Engineer: A tryptophan on one strand of the target lies against two aromatic side chains of the binder. The target is a type II PemK/MazF family toxin from Dysosmobacter, and the binder is a nanobody.

The target sequence is MKKRKQNLPRPAVHRMELWWAALPTVPGHVQRGTRPVVIVSNDLGNASSPVVSVVPCTTQRHKPALPTHVYLRGYGLSSGSIAMCEQVMPLDKSCLLRHIGTVYGWYDRLAIQHALATQLGIDLCINLAA

The starting nanobody is EVQLVESGGGVVQPGGSLRLSCAASGFLVSKNAMYWYRQAAGIERELIATINAYGWITYVDSVKGRFTISRDNSENTMYLQMNSLRAEDTGLYYCAAIILDLDARNGFEGKTYWGQGTLVTVSS

The two are predicted to dock like this:
Amino acid sequence: MKKRKQNLPRPAVHRMELWWAALPTVPGHVQRGTRPVVIVSNDLGNASSPVVSVVPCTTQRHKPALPTHVYLRGYGLSSGSIAMCEQVMPLDKSCLLRHIGTVYGWYDRLAIQHALATQLGIDLCINLAA
Amino acid sequence: EVQLVESGGGVVQPGGSLRLSCAASGFLVSKNAMYWYRQAAGIERELIATINAYGWITYVDSVKGRFTISRDNSENTMYLQMNSLRAEDTGLYYCAAIILDLDARNGFEGKTYWGQGTLVTVSS
Repeated sequence: MKKRKQNLPRPAVHRMELWWAALPTVPGHVQRGTRPVVIVSNDLGNASSPVVSVVPCTTQRHKPALPTHVYLRGYGLSSGSIAMCEQVMPLDKSCLLRHIGTVYGWYDRLAIQHALATQLGIDLCINLAA
Repeated sequence: EVQLVESGGGVVQPGGSLRLSCAASGFLVSKNAMYWYRQAAGIERELIATINAYGWITYVDSVKGRFTISRDNSENTMYLQMNSLRAEDTGLYYCAAIILDLDARNGFEGKTYWGQGTLVTVSS
């Protein structure tokens, strides 16, 4: 009898999750930077595509200089991080290395949404009735 | 100590097949992203296949449909099955792994480890 092939668990990837990722900068490199990313693509696409849209984070401690920067603390991050929404990029799921956590905070979710809309030139009506 | 040891390279005719192995020690192949690279003489090292801890796989276009990356967690070994080999597949084949240091505070948290390479020659 043939051995049963063990499949590794393949987790769902959801919007607003934080992941360690290997970000390519040139073809042929394993990675040029390992850093947290925020998944910002919608969950229908996340379930069906090998590619997600991500926002890379940096651990620089300087105050964000751009309206597209969102400061994140917690959610499994080892230190405070800046999500740089102007650097939104496509990423193959194979570049995702390890799940960190999820941005559950309503303020941070809205800040990321606003920062992405700003980057993309999209006018939003945002109700801040919290 | 982290080590990666490739084997299975050799000389093969065009259209032939080879299976490369990458035996890992000091970490689990099941928990880390792993990679196959190749390097032809005088050319930069090229990433050709990736498998991460979750089983997501990517190939470069030139090998899709011909090469298959896999792993055997019980033997802690990654494989590259190479079919329909062509002369341009000749080169030194390396495996690599990214191992995360989740406690690092002052730089990149992933470190890349490389094997020594195994030579594949496709000649008519």

Analyst: That is target Trp19, beside binder Tyr54 and Trp56 in CDR2. Numbering runs sequentially along each chain, without an antibody scheme. Every structure and change in binding here is predicted, not measured.

Engineer: If tyrosine 54 to glutamine and leucine 100 to alanine go into the binder, is the complex more or less stable?

Analyst: Far less stable, by prediction. Tyr54 rests against target Pro11, Trp19 and Arg98 and hydrogen-bonds to the His99 backbone, while Leu100 in CDR3 meets target Trp20, Thr34, Leu97 and Arg98. The variant has no reliable placement, and the two effects cannot be separated. The start remains the incumbent, the best design so far.

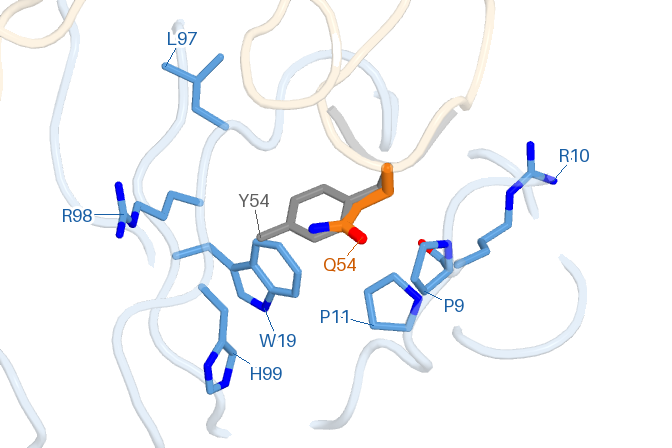
Tyrosine 54 to glutamine is overlaid on the earlier pose near target Pro11, Trp19 and Arg98, with the old side chain gray, the new one orange and target residues blue. These views use one predicted model apiece and draw its polar contacts as dashes; the description keeps to bonds found in a majority of the models.

Engineer: Suppose the incumbent acquires only tyrosine 54 to leucine. Which way does binding move?

Analyst: Sharply downward, the prediction says, with no dependable bound structure. Leucine is hydrophobic but lacks the ring and hydroxyl, which suggests that the surface around target Pro11 and Trp19 needs more than a greasy side chain.

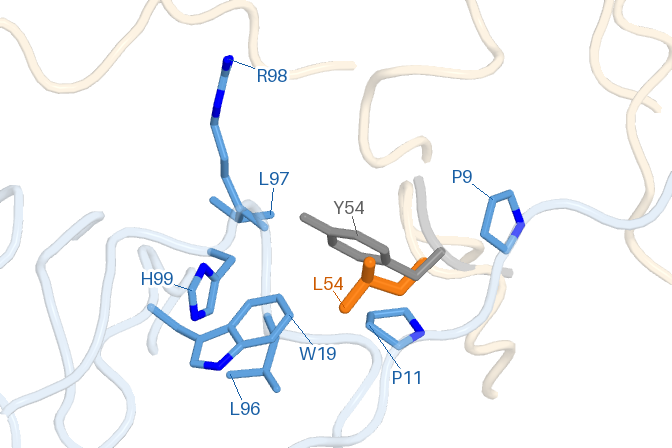
Tyrosine 54 to leucine is overlaid near target Pro11, Trp19 and His99.

Engineer: Does isoleucine 98 to methionine, in CDR3, give the target a stronger partner?

Analyst: No, a much weaker one is predicted. Ile98 only grazes target Ala22, Gln31 and Leu97, and the variant cannot be placed with confidence. Such light contacts do not explain the loss, though the branched isoleucine may help shape the loop.

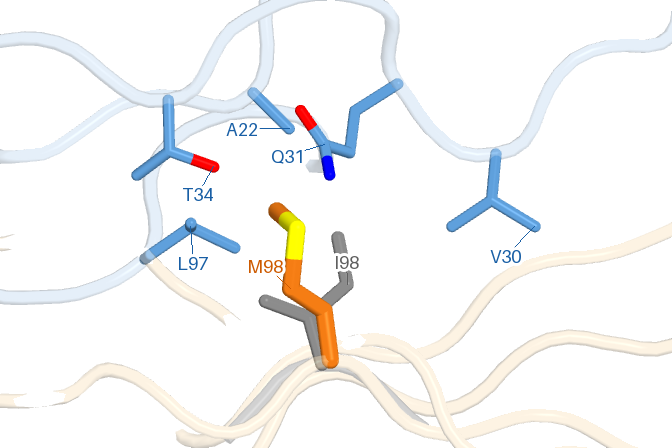
Isoleucine 98 to methionine is overlaid near target Ala22, Gln31 and Leu97.

Engineer: With isoleucine 57 to serine and glutamate 109 to valine, does the binder hold on more firmly?

Analyst: No, far less firmly, as modelled. Ile57 in CDR2 brushes target Ser94, and Glu109 in CDR3 brushes target Trp20 and Thr34. No trustworthy pose emerges afterward, and those marginal contacts do not reveal which substitution is responsible.

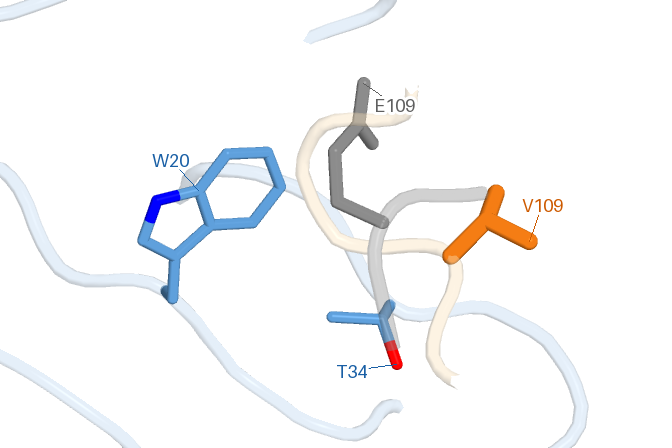
Glutamate 109 to valine is overlaid near target Trp20 and Thr34.

Engineer: If leucine 102 to valine goes into CDR3, is the complex more or less stable?

Analyst: About equally stable in the prediction, so the incumbent stays. Leu102 leans on target Arg98, whereas the shorter valine makes no lasting contact. That packing apparently contributes little.

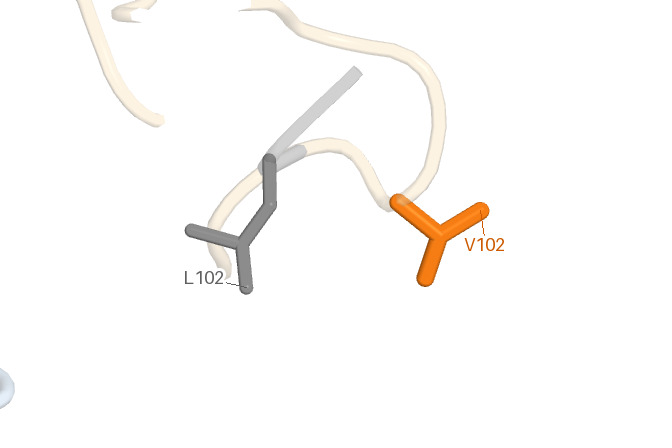
Leucine 102 to valine is shown with no target residue close enough to draw.

Engineer: Where does binding go if the incumbent takes glycine 55 to tyrosine together with isoleucine 98 to methionine?

Analyst: Steeply downward, as computed. The backbone of Gly55 in CDR2 hydrogen-bonds to target Arg10, Ile98 makes only glancing contacts, and the variant finds no convincing position. The methionine is already very costly alone, so this says little about the tyrosine.

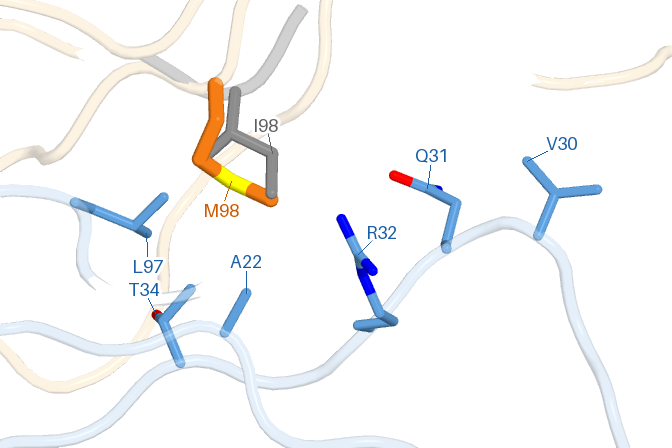
Isoleucine 98 to methionine appears near target Ala22, Gln31 and Leu97.

Engineer: Does phenylalanine 108 to glycine make a stronger partner than the incumbent?

Analyst: Yes, a stronger one is predicted, and it becomes the incumbent. Phe108 in CDR3 skims target Thr34 and Arg35, and the glycine skims target Trp20 and Thr34. Binder Tyr54 also loses its packing against target Arg98. These contacts do not explain the gain; perhaps shedding a bulky, little-used ring lets the loop settle better.

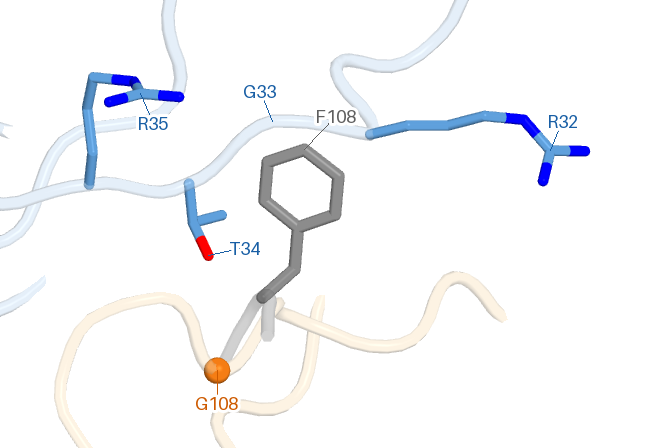
Phenylalanine 108 to glycine appears near target Thr34 and Arg35.

Engineer: With tryptophan 56 to glutamine added, is the grip firmer?

Analyst: No, the expected grip is far looser. In the incumbent, Trp56 spans target Arg10, Pro11, Val13, Lys93, Ser94 and Leu96, bridging two stretches of the chain. The variant has no reliable pose, probably because a smaller, polar amide cannot cover the surface that the broad indole does.

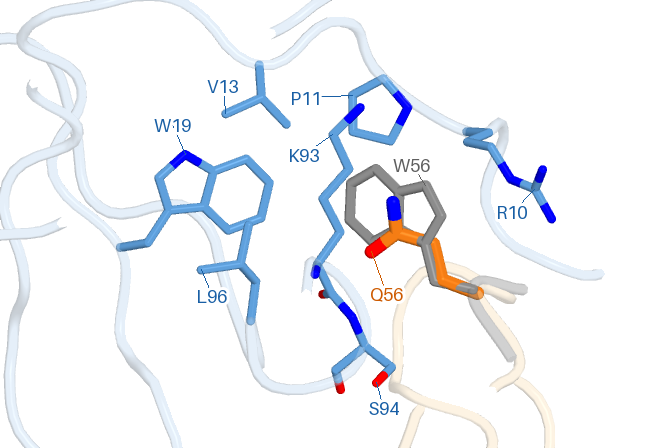
Tryptophan 56 to glutamine is overlaid near target Pro11, Val13, Lys93 and Leu96.

Engineer: If threonine 58 to serine goes into CDR2, does the complex gain or lose stability?

Analyst: It is predicted to be far more stable, and the serine is carried forward. Both residues hydrogen-bond to target Ser94, and binder Tyr54 regains its contact with target Arg98. Dropping the methyl group may let the hydroxyl sit more comfortably, although the contacts hardly account for so large a gain.

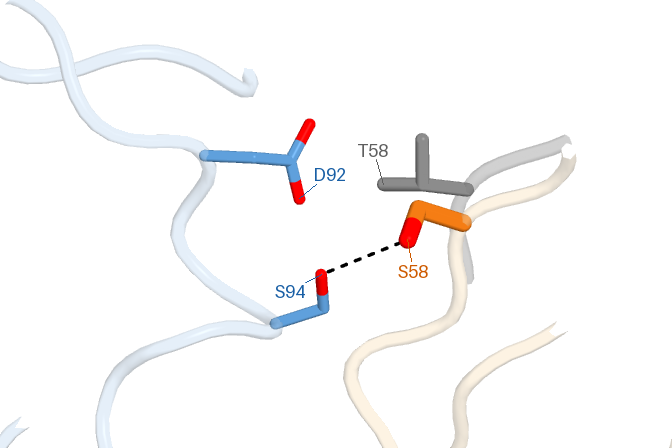
Threonine 58 to serine appears near target Asp92 and Ser94.

Engineer: Suppose this incumbent acquires asparagine 52 to serine. In which direction does binding move?

Analyst: Far downward, by prediction. Asn52 in CDR2 hydrogen-bonds to the backbone of target Lys93, Ser94 and Leu96 and also presses against Ser94. The variant cannot be placed reliably. Serine is presumably too short to reproduce the amide's network.

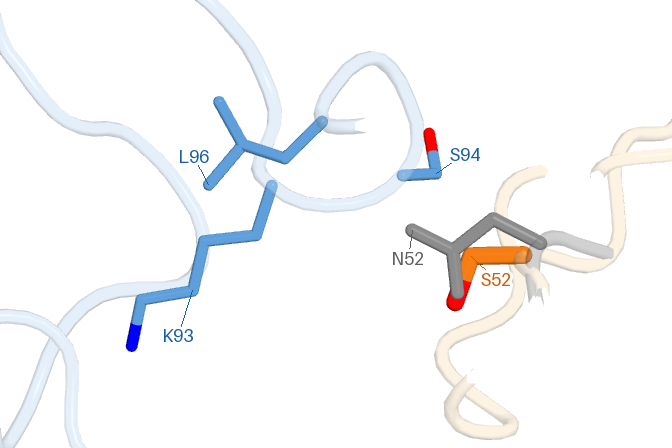
Asparagine 52 to serine is overlaid near target Lys93, Ser94 and Leu96.

Engineer: Do lysine 31 to arginine and glycine 55 to alanine give the target a stronger partner?

Analyst: Yes, a stronger one as modelled, and both join the incumbent. Lys31 in CDR1 scarcely reaches target Leu8, but arginine lies against target Arg4 and Leu8 and hydrogen-bonds to the backbone of Lys3 and Gln6. Ala55 keeps the backbone bond to target Arg10. Binder Leu100 picks up packing with target Arg98, while binder Tyr54 loses that contact and its bond to target His99. Arginine's multiple donors plausibly suit exposed backbone carbonyls, but neither substitution is seen alone, so neither can take the credit.

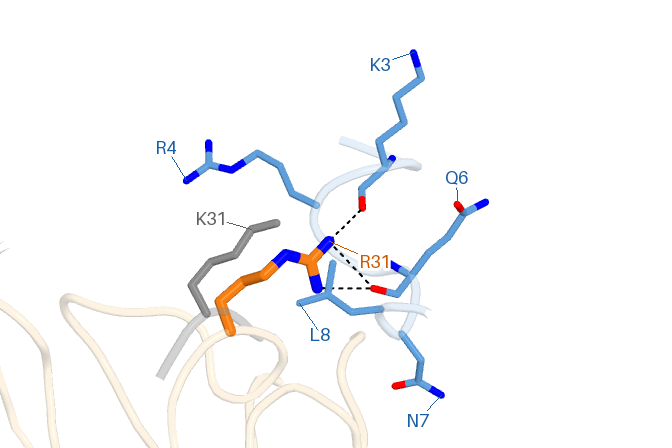
Lysine 31 to arginine appears near target Lys3, Arg4, Gln6 and Leu8.

Engineer: Given asparagine 52 to histidine, does the binder hold the target more firmly?

Analyst: No, much less firmly in the prediction. No credible pose remains to preserve the bonds to target Lys93, Ser94 and Leu96. Histidine can hydrogen-bond, but its ring likely has unsuitable bulk and geometry for this stretch of backbone.

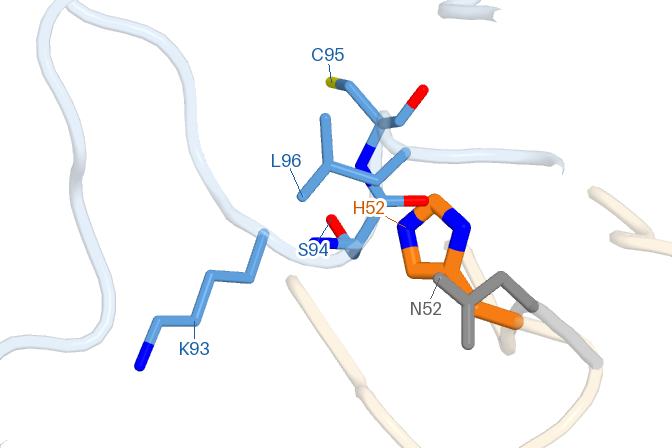
Asparagine 52 to histidine is overlaid near target Lys93, Ser94 and Leu96.

Engineer: If serine 30 to valine and asparagine 52 to glutamine go in together, what happens to stability?

Analyst: The computed complex is far less stable, and its arrangement is uncertain. Ser30 in CDR1 hydrogen-bonds to the backbone of target Arg4, and valine has no hydroxyl. Glutamine keeps an amide but may overshoot the backbone around target Ser94. Either substitution could be responsible.

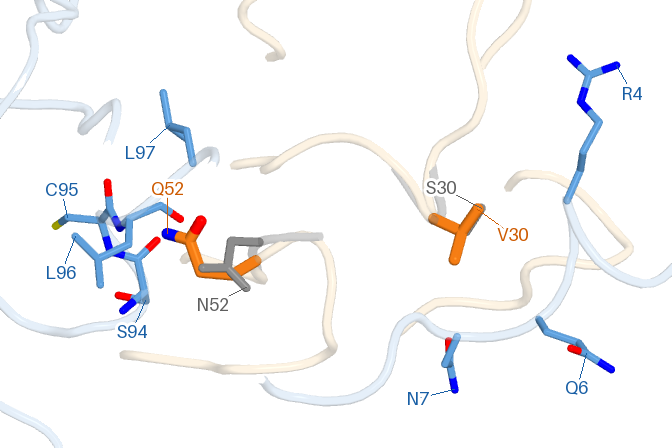
Serine 30 to valine and asparagine 52 to glutamine are overlaid near target Arg4, Ser94 and Leu96.

Engineer: And if the incumbent acquires serine 30 to threonine with asparagine 52 to tyrosine, which way does binding go?

Analyst: A long way down, the prediction says, without a secure pose. Threonine retains a hydroxyl that might serve target Arg4, while tyrosine puts a large ring where the amide meets target Ser94. The other variants at position 52 make tyrosine the likelier cause, though this pair cannot prove it.

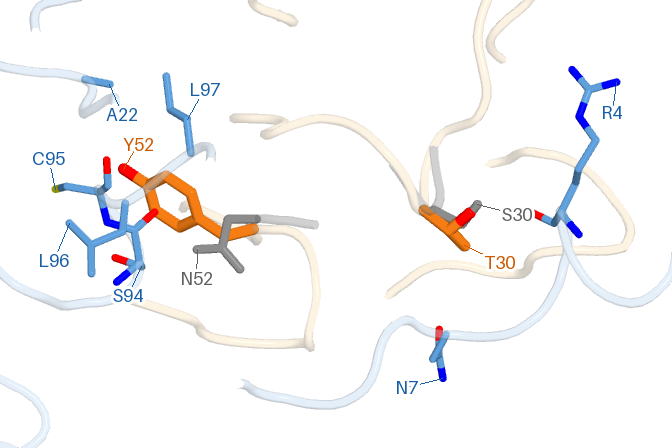
Serine 30 to threonine and asparagine 52 to tyrosine are overlaid near target Arg4, Ser94 and Leu96.

Engineer: Does leucine 100 to glutamate offer the target a stronger partner?

Analyst: No, a far weaker one is expected. Glutamate still packs against target Arg98 and forms a salt bridge with it, but leucine's contacts with target Trp20, Thr34 and Leu97 disappear. The charge pair apparently cannot repay the loss of that largely nonpolar packing.

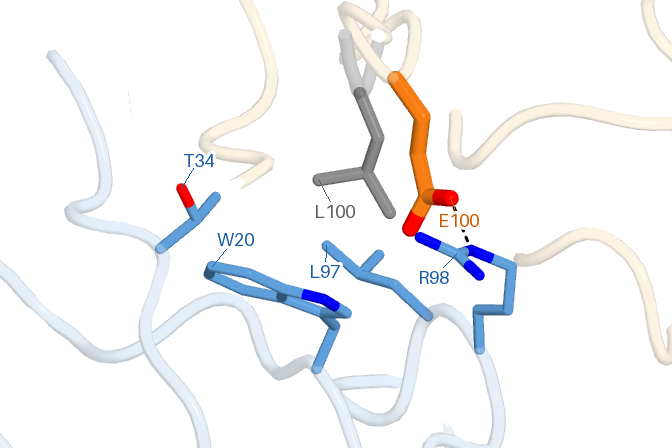
Leucine 100 to glutamate appears near target Trp20, Thr34, Leu97 and Arg98.

Engineer: With arginine 105 to histidine, does the binder hold on more firmly?

Analyst: No, about as firmly as before, by prediction, so the incumbent keeps arginine. Arg105 in CDR3 only brushes target Ser78, and histidine has no consistent contact, as befits a peripheral position.

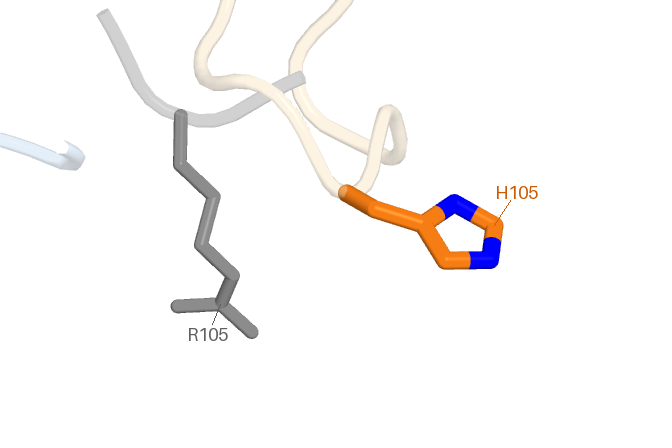
Arginine 105 to histidine is shown with no target residue near enough to draw.

Engineer: Which design is best overall?

Analyst: The one combining phenylalanine 108 to glycine, threonine 58 to serine, lysine 31 to arginine and glycine 55 to alanine. Its predicted binding is far better than the start's, and its interface is modelled with confidence.

Its sequence is EVQLVESGGGVVQPGGSLRLSCAASGFLVSRNAMYWYRQAAGIERELIATINAYAWISYVDSVKGRFTISRDNSENTMYLQMNSLRAEDTGLYYCAAIILDLDARNGGEGKTYWGQGTLVTVSS

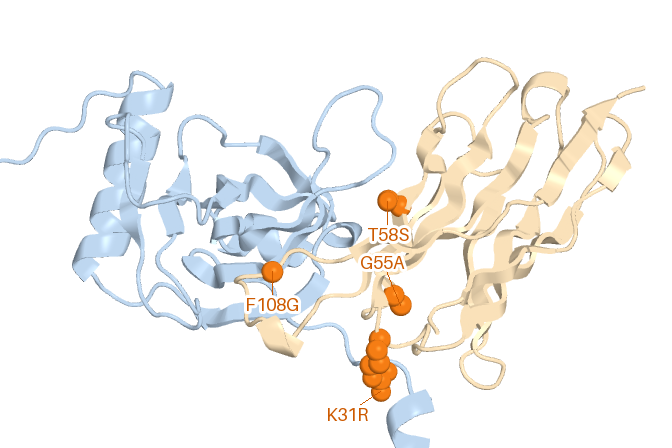
The whole final complex shows the target in pale blue and the binder in pale orange, with side chains that differ from the start as orange spheres.

Engineer: What does this target want from a binder?

Analyst: The predictions favor an interface centred on CDR2. Aromatic Tyr54 and Trp56 cover the surface around target Pro11, the compact amide of Asn52 meets the backbone around target Ser94, and a small hydroxyl at position 58 bonds to that same serine. In CDR3 they favor nonpolar Leu100 against target Trp20 and Leu97, isoleucine over methionine at 98, and glycine over phenylalanine at 108. Binder Arg31, reaching the target's N-terminal backbone, is favored in combination with Ala55, while positions 102 and 105 tolerate the substitutions seen. The predictions argue against replacing Asn52, removing either aromatic ring from CDR2, or trading the packing of Leu100 for a salt bridge.